Substitutions in a nanobody directed at a LeuA allosteric domain-containing protein

The target is a 2-isopropylmalate synthase LeuA allosteric (dimerisation) domain-containing protein from Pseudomonadota.

Target sequence: MNSIFASPVIEVIQALSLDQLWHEAESLGRIEVDHRIGGAAAYRVQIRFSRRSGTTVWAQGEDTNIAFAMAKAINEAREMGAGESK

Starting nanobody, numbered sequentially and not by an antibody scheme: QVQLQESGGGLVQAGGSLRLSCAASGNTPLPLLMGWYRQAPGKEREFVAAINVNGVTGYADSVKGRFTISRDNAKNTVYLQMNSLKPEDTAVYYCASLLDGYWGQGTQVTVSS

Predicted structure:
């Protein structure tokens, strides 16, 4: 992610609902969420999709905030080509 | 698969105004989180403004009250209205899709004293 998350950007992301982020992620692939107790990152969101080549890939985002973890996973999935085959 | 194209930059005198546009490619809906960043020569790229799909905005302190970000979903376009421009606003302005990691090519804004 080539992002510079200044404080105002964090507030703008946090104003997105989890439903909006979930639907965006669903449009890209199959969602899996792990919630770890302890450690630096509490949530891991993975989005699984298949490229046109047939290769199965997993995009991932981790954060203590679930919305940020989802946003990071969405960003990585799109960078890997998710959603382009339509 | 989002392609971003900025326009509207140019030379303007201090106190003047410019409106930047950022068109997103094709029939693709605008991404959930769009923003403007700027980079002056010899400086690091800095945040200017962001807007999400719900119309919620955020601004850097240095531009608050002078700049307004907006989006037009029907045109797949994000705007940056820049008023009361100052020489320190001189920079290349980049449109970005922050969740996708895509950036436009940039448009030069030069504010003369």
């Amino acid at each position: 992610m080539n992002s510079i998350f200044a404080s105002p950007v964090i507030e703008v992301i946090q104003a997105l609902s989890l439903d909006q982020l979930w639907h965006e992620a669903e449009s890209l692939g199959r969602i899996e969420v792990d919630h770890r107790i302890g450690g630096a990152a509490a949530y891991r969101v993975q989005i699984r999709f298949s490229r046109r080549s047939g290769t199965t890939v997993w995009a991932q985002g981790e954060d203590t905030n679930i919305a940020f973890a989802m946003a990071k996973a969405i960003n990585e999935a799109r960078e890997m080509g998710a959603g382009e085959s339509k | 698969q989002v392609q971003l194209q900025e326009s509207g930059g140019g030379l303007v005198q201090a106190g003047g105004s410019l409106r930047l546009s950022c068109a997103a490619s094709g029939n693709t809906p605008l991404p959930l989180l769009m923003g403007w960043y700027r980079q002056a020569p010899g400086k690091e790229r800095e945040f200017v403004a962001a807007i999400n799909v719900n119309g919620v905005t955020g601004y850097a302190d240095s531009v608050k009250g002078r700049f307004t970000i907006s989006r037009d979903n029907a045109k797949n376009t994000v705007y940056l209205q820049m008023n009361s421009l100052k020489p320190e606003d001189t920079a290349v302005y980049y449109c970005a899709s922050l969740l996708d990691g895509y950036w436009g090519q940039g448009t030069q804004v030069t504010v003369s004293s």

All structures and changes in binding described here are computed predictions, not measurements.

1. The double mutant N52Y/G101H is predicted to lower affinity relative to the starting design, which remains the current lead. In CDR2, Asn52 hydrogen-bonds to the backbone of target Val12 and lies against target Val12 and Leu16, whereas Gly101 in CDR3 has no stable partner. The mutant cannot be placed reliably on the target. A tyrosine ring may be too large to take over from the compact amide, but the effects of the two substitutions cannot be separated.

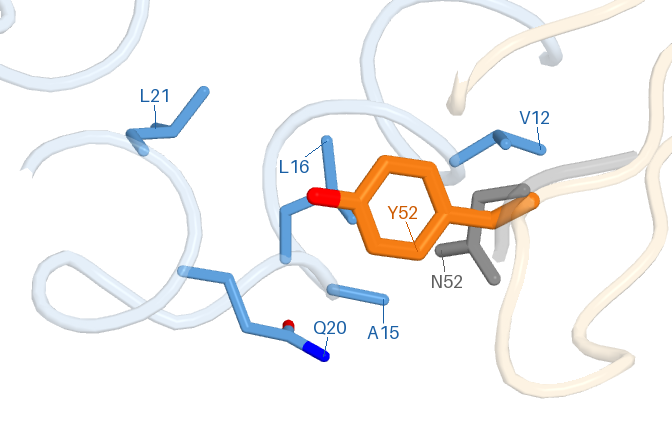
N52Y overlaid on the earlier pose, with the old side chain in gray, the new in orange, and target Val12, Ala15, Leu16, Gln20 and Leu21 in blue. Throughout, dashed lines are the polar contacts of just the one model drawn; some don't hold up in repeat predictions, and the text doesn't count them.

2. If L98I/D100H is tested, it is expected to come out far ahead of the current lead. In CDR3, Leu98 contacts target Val9, while Ile98 also reaches Ile4 and Phe5, and the binder backbone at positions 98 and 99 gains hydrogen bonds to target Asn75. Asp100 forms a salt bridge with target Arg78; His100 instead rests against that arginine and hydrogen-bonds to it and to target Glu24. Broader hydrophobic packing and new polar bonds plausibly outweigh the lost charge pair. Both substitutions are carried forward.

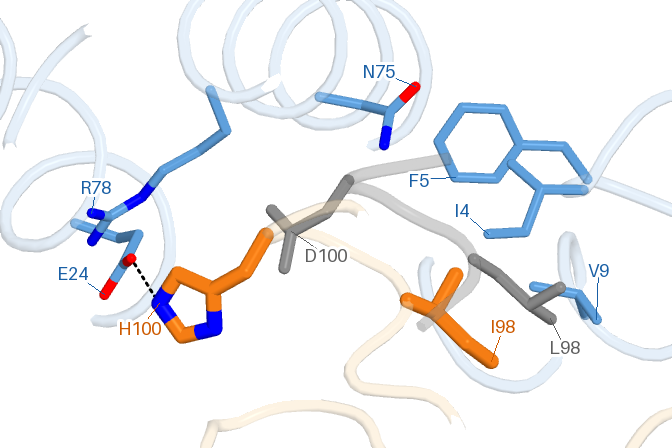
L98I and D100H with target Ile4, Phe5, Val9, Glu24, Asn75 and Arg78.

3. On evaluation, H100N is predicted to bind more strongly than the current lead. Where His100 engages target Glu24 and Arg78, Asn100 lies against target Lys72 and Asn75, hydrogen-bonding to Asn75 and to the Lys72 backbone. A short amide that can both donate and accept hydrogen bonds seems well suited to this polar stretch of helix. Elsewhere, binder Val2 and Thr28 meet target Glu79, and binder Pro29 meets target Arg78. In exchange, binder Leu32 leaves target Gln20 and Glu24, and binder Asn54 loses its bond to the backbone of target Ala15. H100N is retained.

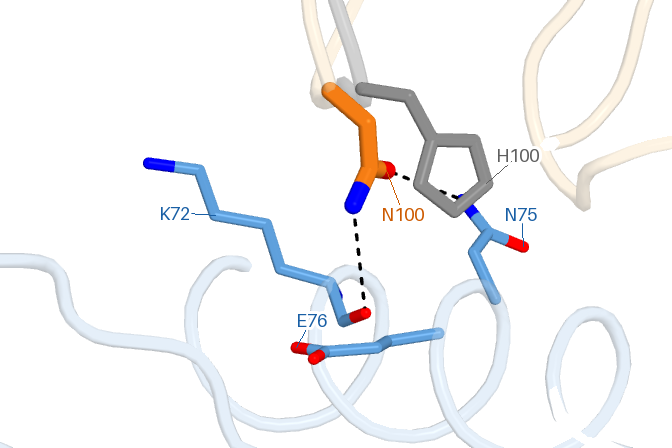
H100N with target Lys72, Asn75 and Glu76, the earlier binder overlaid on the new pose.

4. Mutant L32P is modelled as strongly affinity-lowering. In the current lead, Leu32 of CDR1 sits against target Ala71 and Ile74, and its backbone hydrogen-bonds to target Asn75. With proline, no dependable binding arrangement emerges. Proline has less reach than leucine, restricts the backbone and lacks an amide hydrogen, so it could disturb both the packing and the geometry of the loop. Leu32 is kept.

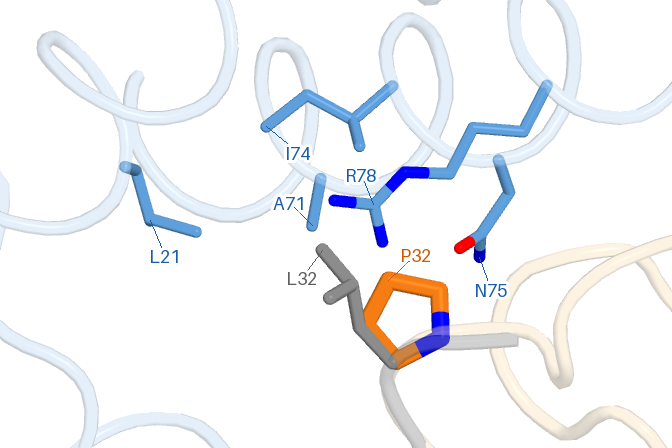
L32P overlaid on the earlier pose, with target Leu21, Ala71, Ile74, Asn75 and Arg78.

5. If L99Y is tested, it is expected to fall behind the current lead. Leu99 in CDR3 contacts target Ile13 and Lys72. Tyrosine keeps Ile13 and exchanges Lys72 for target Leu16, Phe68 and Ala71. Meanwhile, target Glu79 gains a hydrogen bond with the backbone of binder Gln1 but loses its packing with binder Tyr102. Wider contact is therefore no guarantee of improvement: the large, polar-tipped ring may crowd this hydrophobic patch. The substitution is dropped.

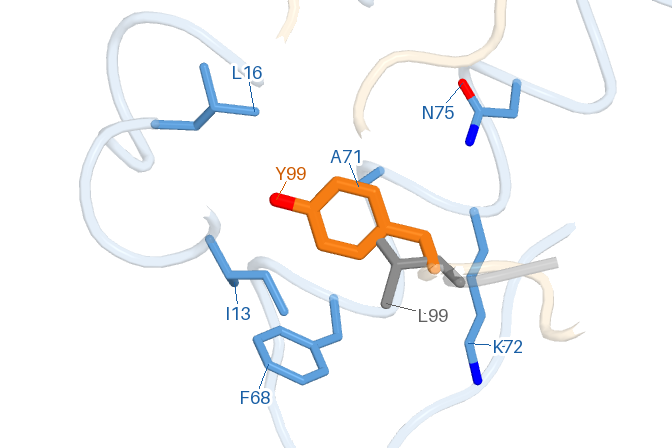
L99Y with target Ile13, Leu16, Phe68, Ala71, Lys72 and Asn75.

6. The L32T/N52D mutant is computed to bind far more weakly than the current lead. It replaces both the CDR1 leucine that covers target Ala71 and Ile74 and the CDR2 asparagine that bonds to the backbone of target Val12, and its position on the target becomes uncertain. Threonine offers less hydrophobic surface, while a charged aspartate side chain cannot donate a hydrogen bond to a backbone carbonyl. Either or both could be responsible, and neither is kept.

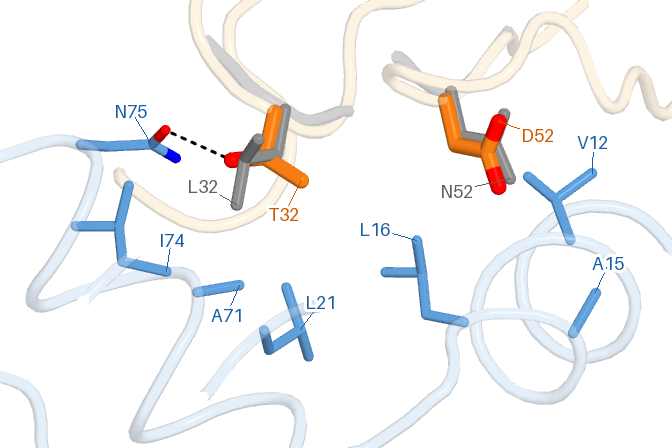
L32T and N52D with target Val12, Leu16, Ala71, Ile74 and Asn75.

7. Mutant V53G is predicted to be affinity-lowering. Val53 in CDR2 only grazes target Leu16 and Gln20, and glycine retains just a marginal contact with Leu16. Further away, binder Leu99 loses its packing against target Ile13. So little direct contact hardly explains the result; the branched valine may instead steady the loop between binder Asn52 and Asn54, which glycine would loosen. Val53 stays.

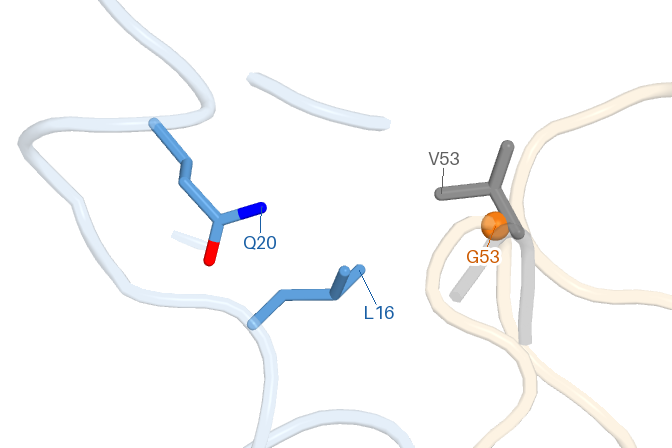
V53G with target Leu16 and Gln20.

8. If P29W is tested, it is expected to finish far behind the current lead. Pro29 in CDR1 rests against target Arg78, and the tryptophan mutant yields no trustworthy model of the complex. Although an indole ring can stack favorably on arginine, this site may lack room for it, or the loop may depend on the rigidity of proline. Pro29 is retained.

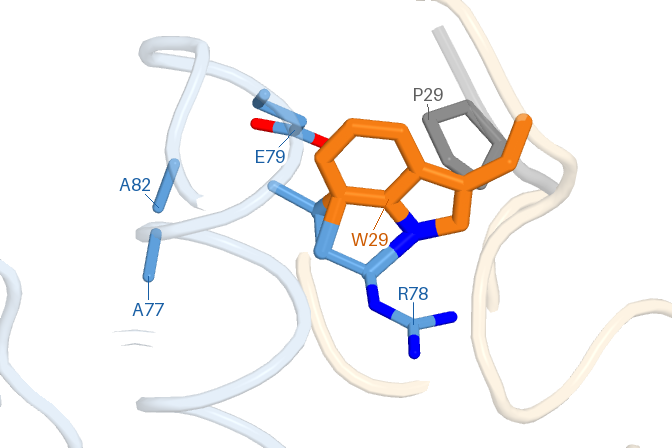
P29W with target Ala77, Arg78, Glu79 and Ala82.

9. On evaluation, L32R is predicted to bind much more weakly than the current lead. The leucine that contacts target Ala71 and Ile74 gives way to a long, charged side chain, and the binder no longer adopts a well-defined pose. Burying a guanidinium group against these nonpolar residues is probably costly, even with target Glu24 nearby. The current lead is unchanged.

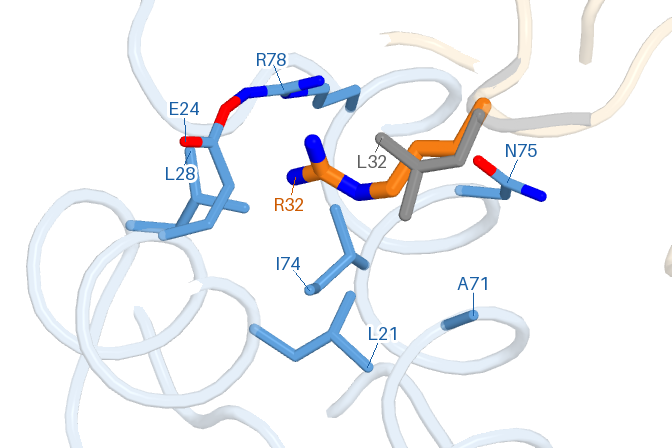
L32R overlaid on the earlier pose, with target Leu21, Glu24, Ala71, Ile74 and Arg78.

10. Mutant I98L is modelled as affinity-lowering. Restoring the original CDR3 leucine reduces the packing against target Val9 to a glancing contact. Because the two side chains are isomers, the difference probably lies in shape, with isoleucine branching closer to the backbone. This reversion isolates one half of the earlier L98I/D100H pair and supports a contribution from Ile98 itself, at least alongside binder Asn100. Ile98 is kept.

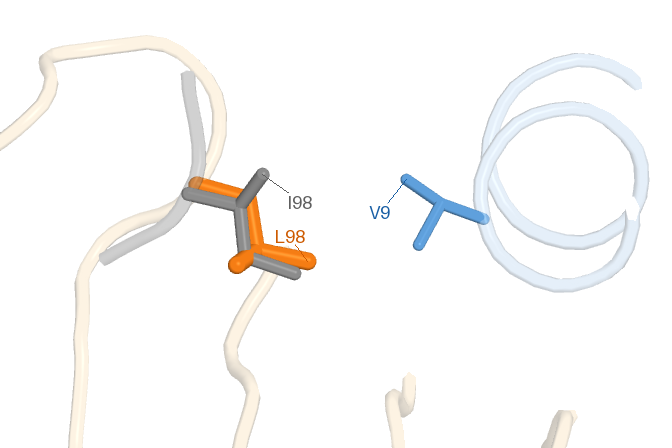
I98L with target Val9.

11. If I98W is tested, it is expected to trail the current lead. Tryptophan leaves target Val9 for Ala71, Ile74 and Asn75, and the binder shifts. Binder Leu32 now meets target Leu16 and Glu24, and binder Leu99 takes up Val9, but binder Val2 and Thr28 lose target Glu79, and binder Pro29 loses target Arg78. The bulky ring appears to fit only at the expense of contacts at that end of the helix. It is not carried forward.

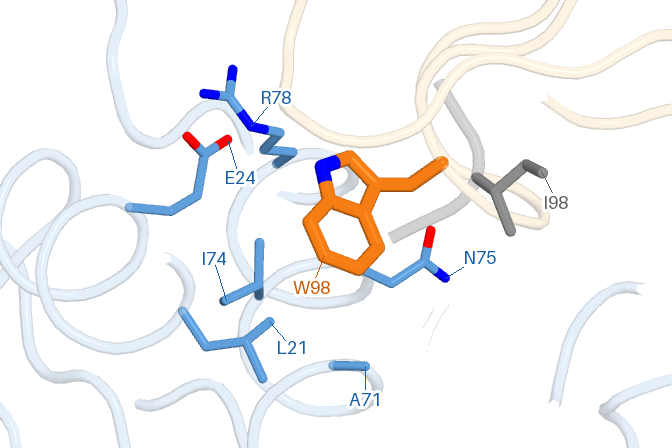
I98W with target Ala71, Ile74, Asn75 and Arg78, the earlier binder overlaid on the new pose.

12. The Y102H mutant is computed to bind more strongly than the current lead. Tyr102, at the end of CDR3, lies against target Glu79, whereas histidine only brushes it; binder Ile98 also picks up contact with target Phe5. These contacts do not fully explain the gain. A smaller polar ring may suit the neighboring carboxylate or allow CDR3 to settle more favorably. Y102H joins the current lead.

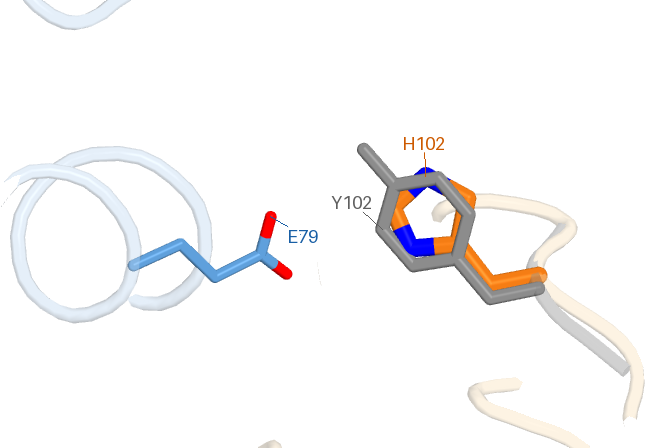
Y102H with target Glu79.

13. Mutant L32P, now made alongside binder His102, is again predicted to be strongly affinity-lowering. Leu32 in the current lead still contacts target Ala71 and Ile74 and bonds through its backbone to target Asn75, and the proline mutant again cannot be positioned with confidence. The change in CDR3 apparently does not relieve the dependence on this CDR1 residue, and leucine stays.

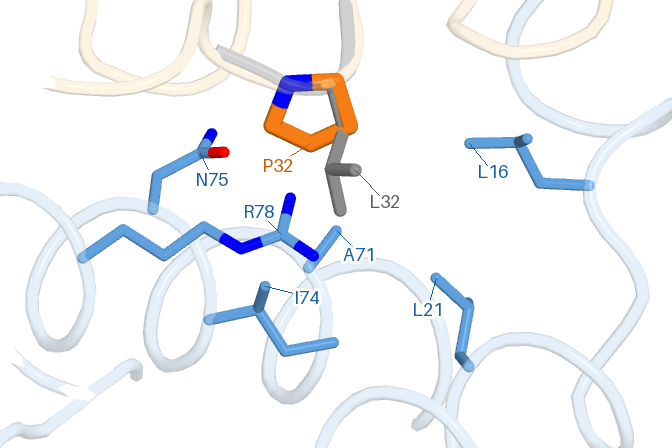
L32P overlaid on the earlier pose, with target Leu16, Leu21, Ala71, Ile74 and Asn75.

14. If L32F is tested, it is expected to come out far behind the current lead. Phenylalanine preserves the contact with target Ile74 and the backbone hydrogen bond to target Asn75, but trades target Ala71 for Leu21 and Glu24. Binder Asn100 also loses its packing against target Lys72. Taken with the other mutants at this position, this suggests that hydrophobicity alone is insufficient and that the size and shape of leucine matter. L32F is discarded.

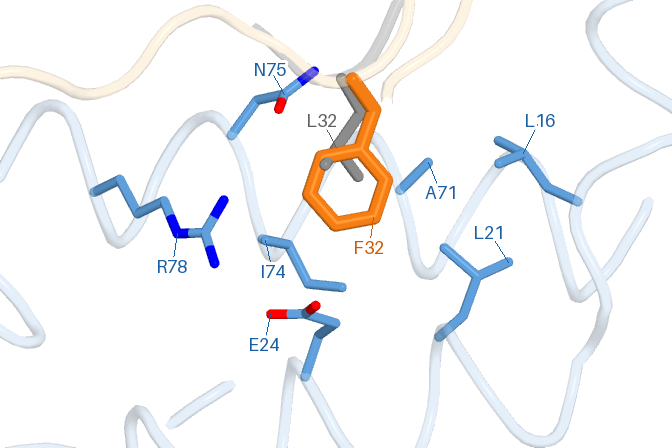
L32F with target Leu21, Glu24, Ala71, Ile74 and Asn75.

15. On evaluation, L99G is predicted to bind more strongly than the current lead. Leu99 at this stage contacts target Ile13, Phe68 and Lys72, while glycine only skims Phe68 and Lys72. CDR1 gains contacts, however: Leu33 reaches target Leu16 and Phe68, and Leu32 presses against target Asn75. A hydrogen bond between the backbone of binder Val2 and target Glu79 is lost. Removing the side chain may let CDR1 seat more closely, a reading consistent with the poorer result for the larger tyrosine. L99G is carried forward.

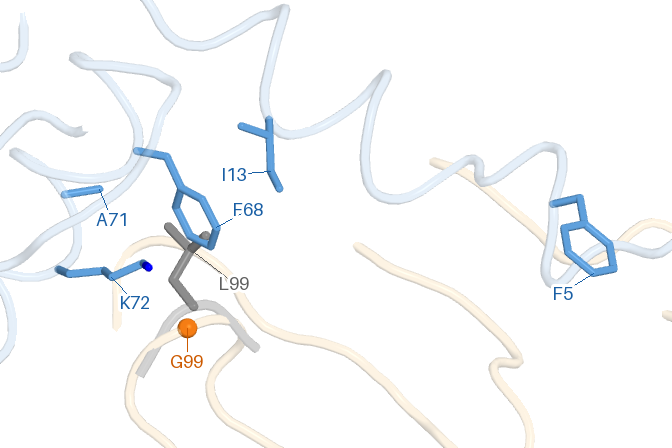
L99G with target Phe5, Ile13, Phe68, Ala71 and Lys72.

16. Mutant P31N is modelled as strongly affinity-lowering. Pro31 in CDR1 has only slight contact with target Asn75, yet asparagine leaves the complex without a reliable predicted arrangement. Direct contact does not account for so large an effect. The proline may instead hold the loop in a shape that presents binder Leu32 and Leu33 to the target. Pro31 is retained.

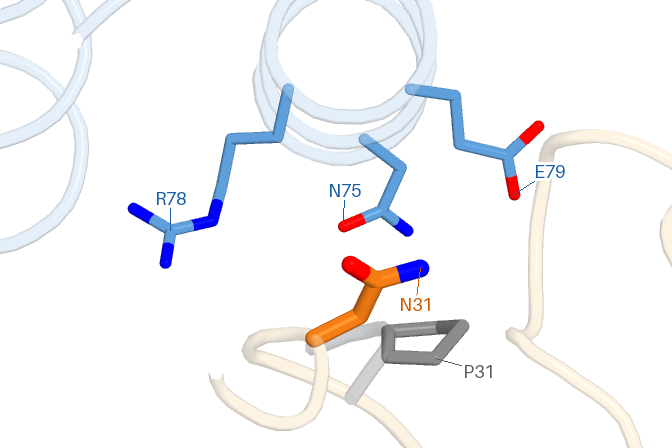
P31N with target Asn75, Arg78 and Glu79.

The best design overall carries L98I, L99G, D100N and Y102H, all in CDR3. It is predicted to bind far more strongly than the starting nanobody, and its interface is modelled with confidence.

Final sequence: QVQLQESGGGLVQAGGSLRLSCAASGNTPLPLLMGWYRQAPGKEREFVAAINVNGVTGYADSVKGRFTISRDNAKNTVYLQMNSLKPEDTAVYYCASIGNGHWGQGTQVTVSS

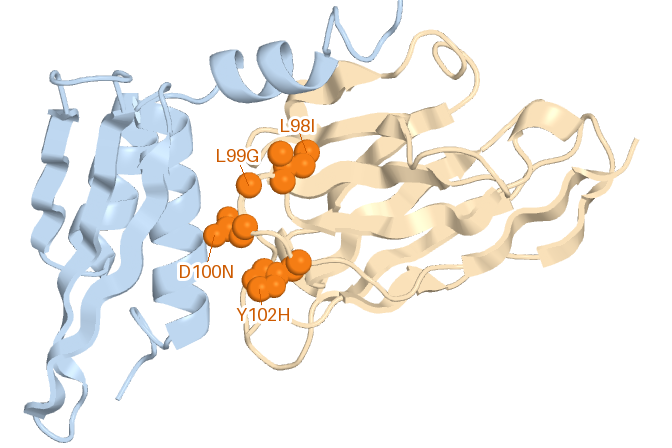
The final complex, with the target in pale blue, the binder in pale orange and the side chains that differ from the start as orange spheres.

The predictions favor a binder that covers the target's nonpolar helical surfaces with closely fitting side chains. In CDR1, Leu32 lies on target Ala71, Ile74 and Asn75, and Leu33 on target Ile13, Leu16 and Phe68. Binder Ile98 and Phe47 share target Val9, with Phe47 also covering target Pro8, and binder Val56 meets target Ala15.

Around this packing, the models favor compact polar groups. Binder Asn52 bonds to the backbone of target Val12, Asn54 to target Gln20, Asn100 to target Asn75 and the Lys72 backbone, and His102, in the final complex, to target Glu79. Binder Val2 and Thr28 also contact Glu79, and Pro29 contacts target Arg78. The roles of binder positions 2, 28, 33, 47, 54 and 56 rest on modelled contacts alone, since none is substituted.

The predictions further favor glycine at binder position 99 and the retention of Pro29, Pro31 and Val53, which may shape their loops. They disfavor large aromatic residues at positions 29, 32, 98 and 99, as well as proline or arginine at 32. Replacing Asn52 also looks unfavorable, although that evidence comes only from double mutants.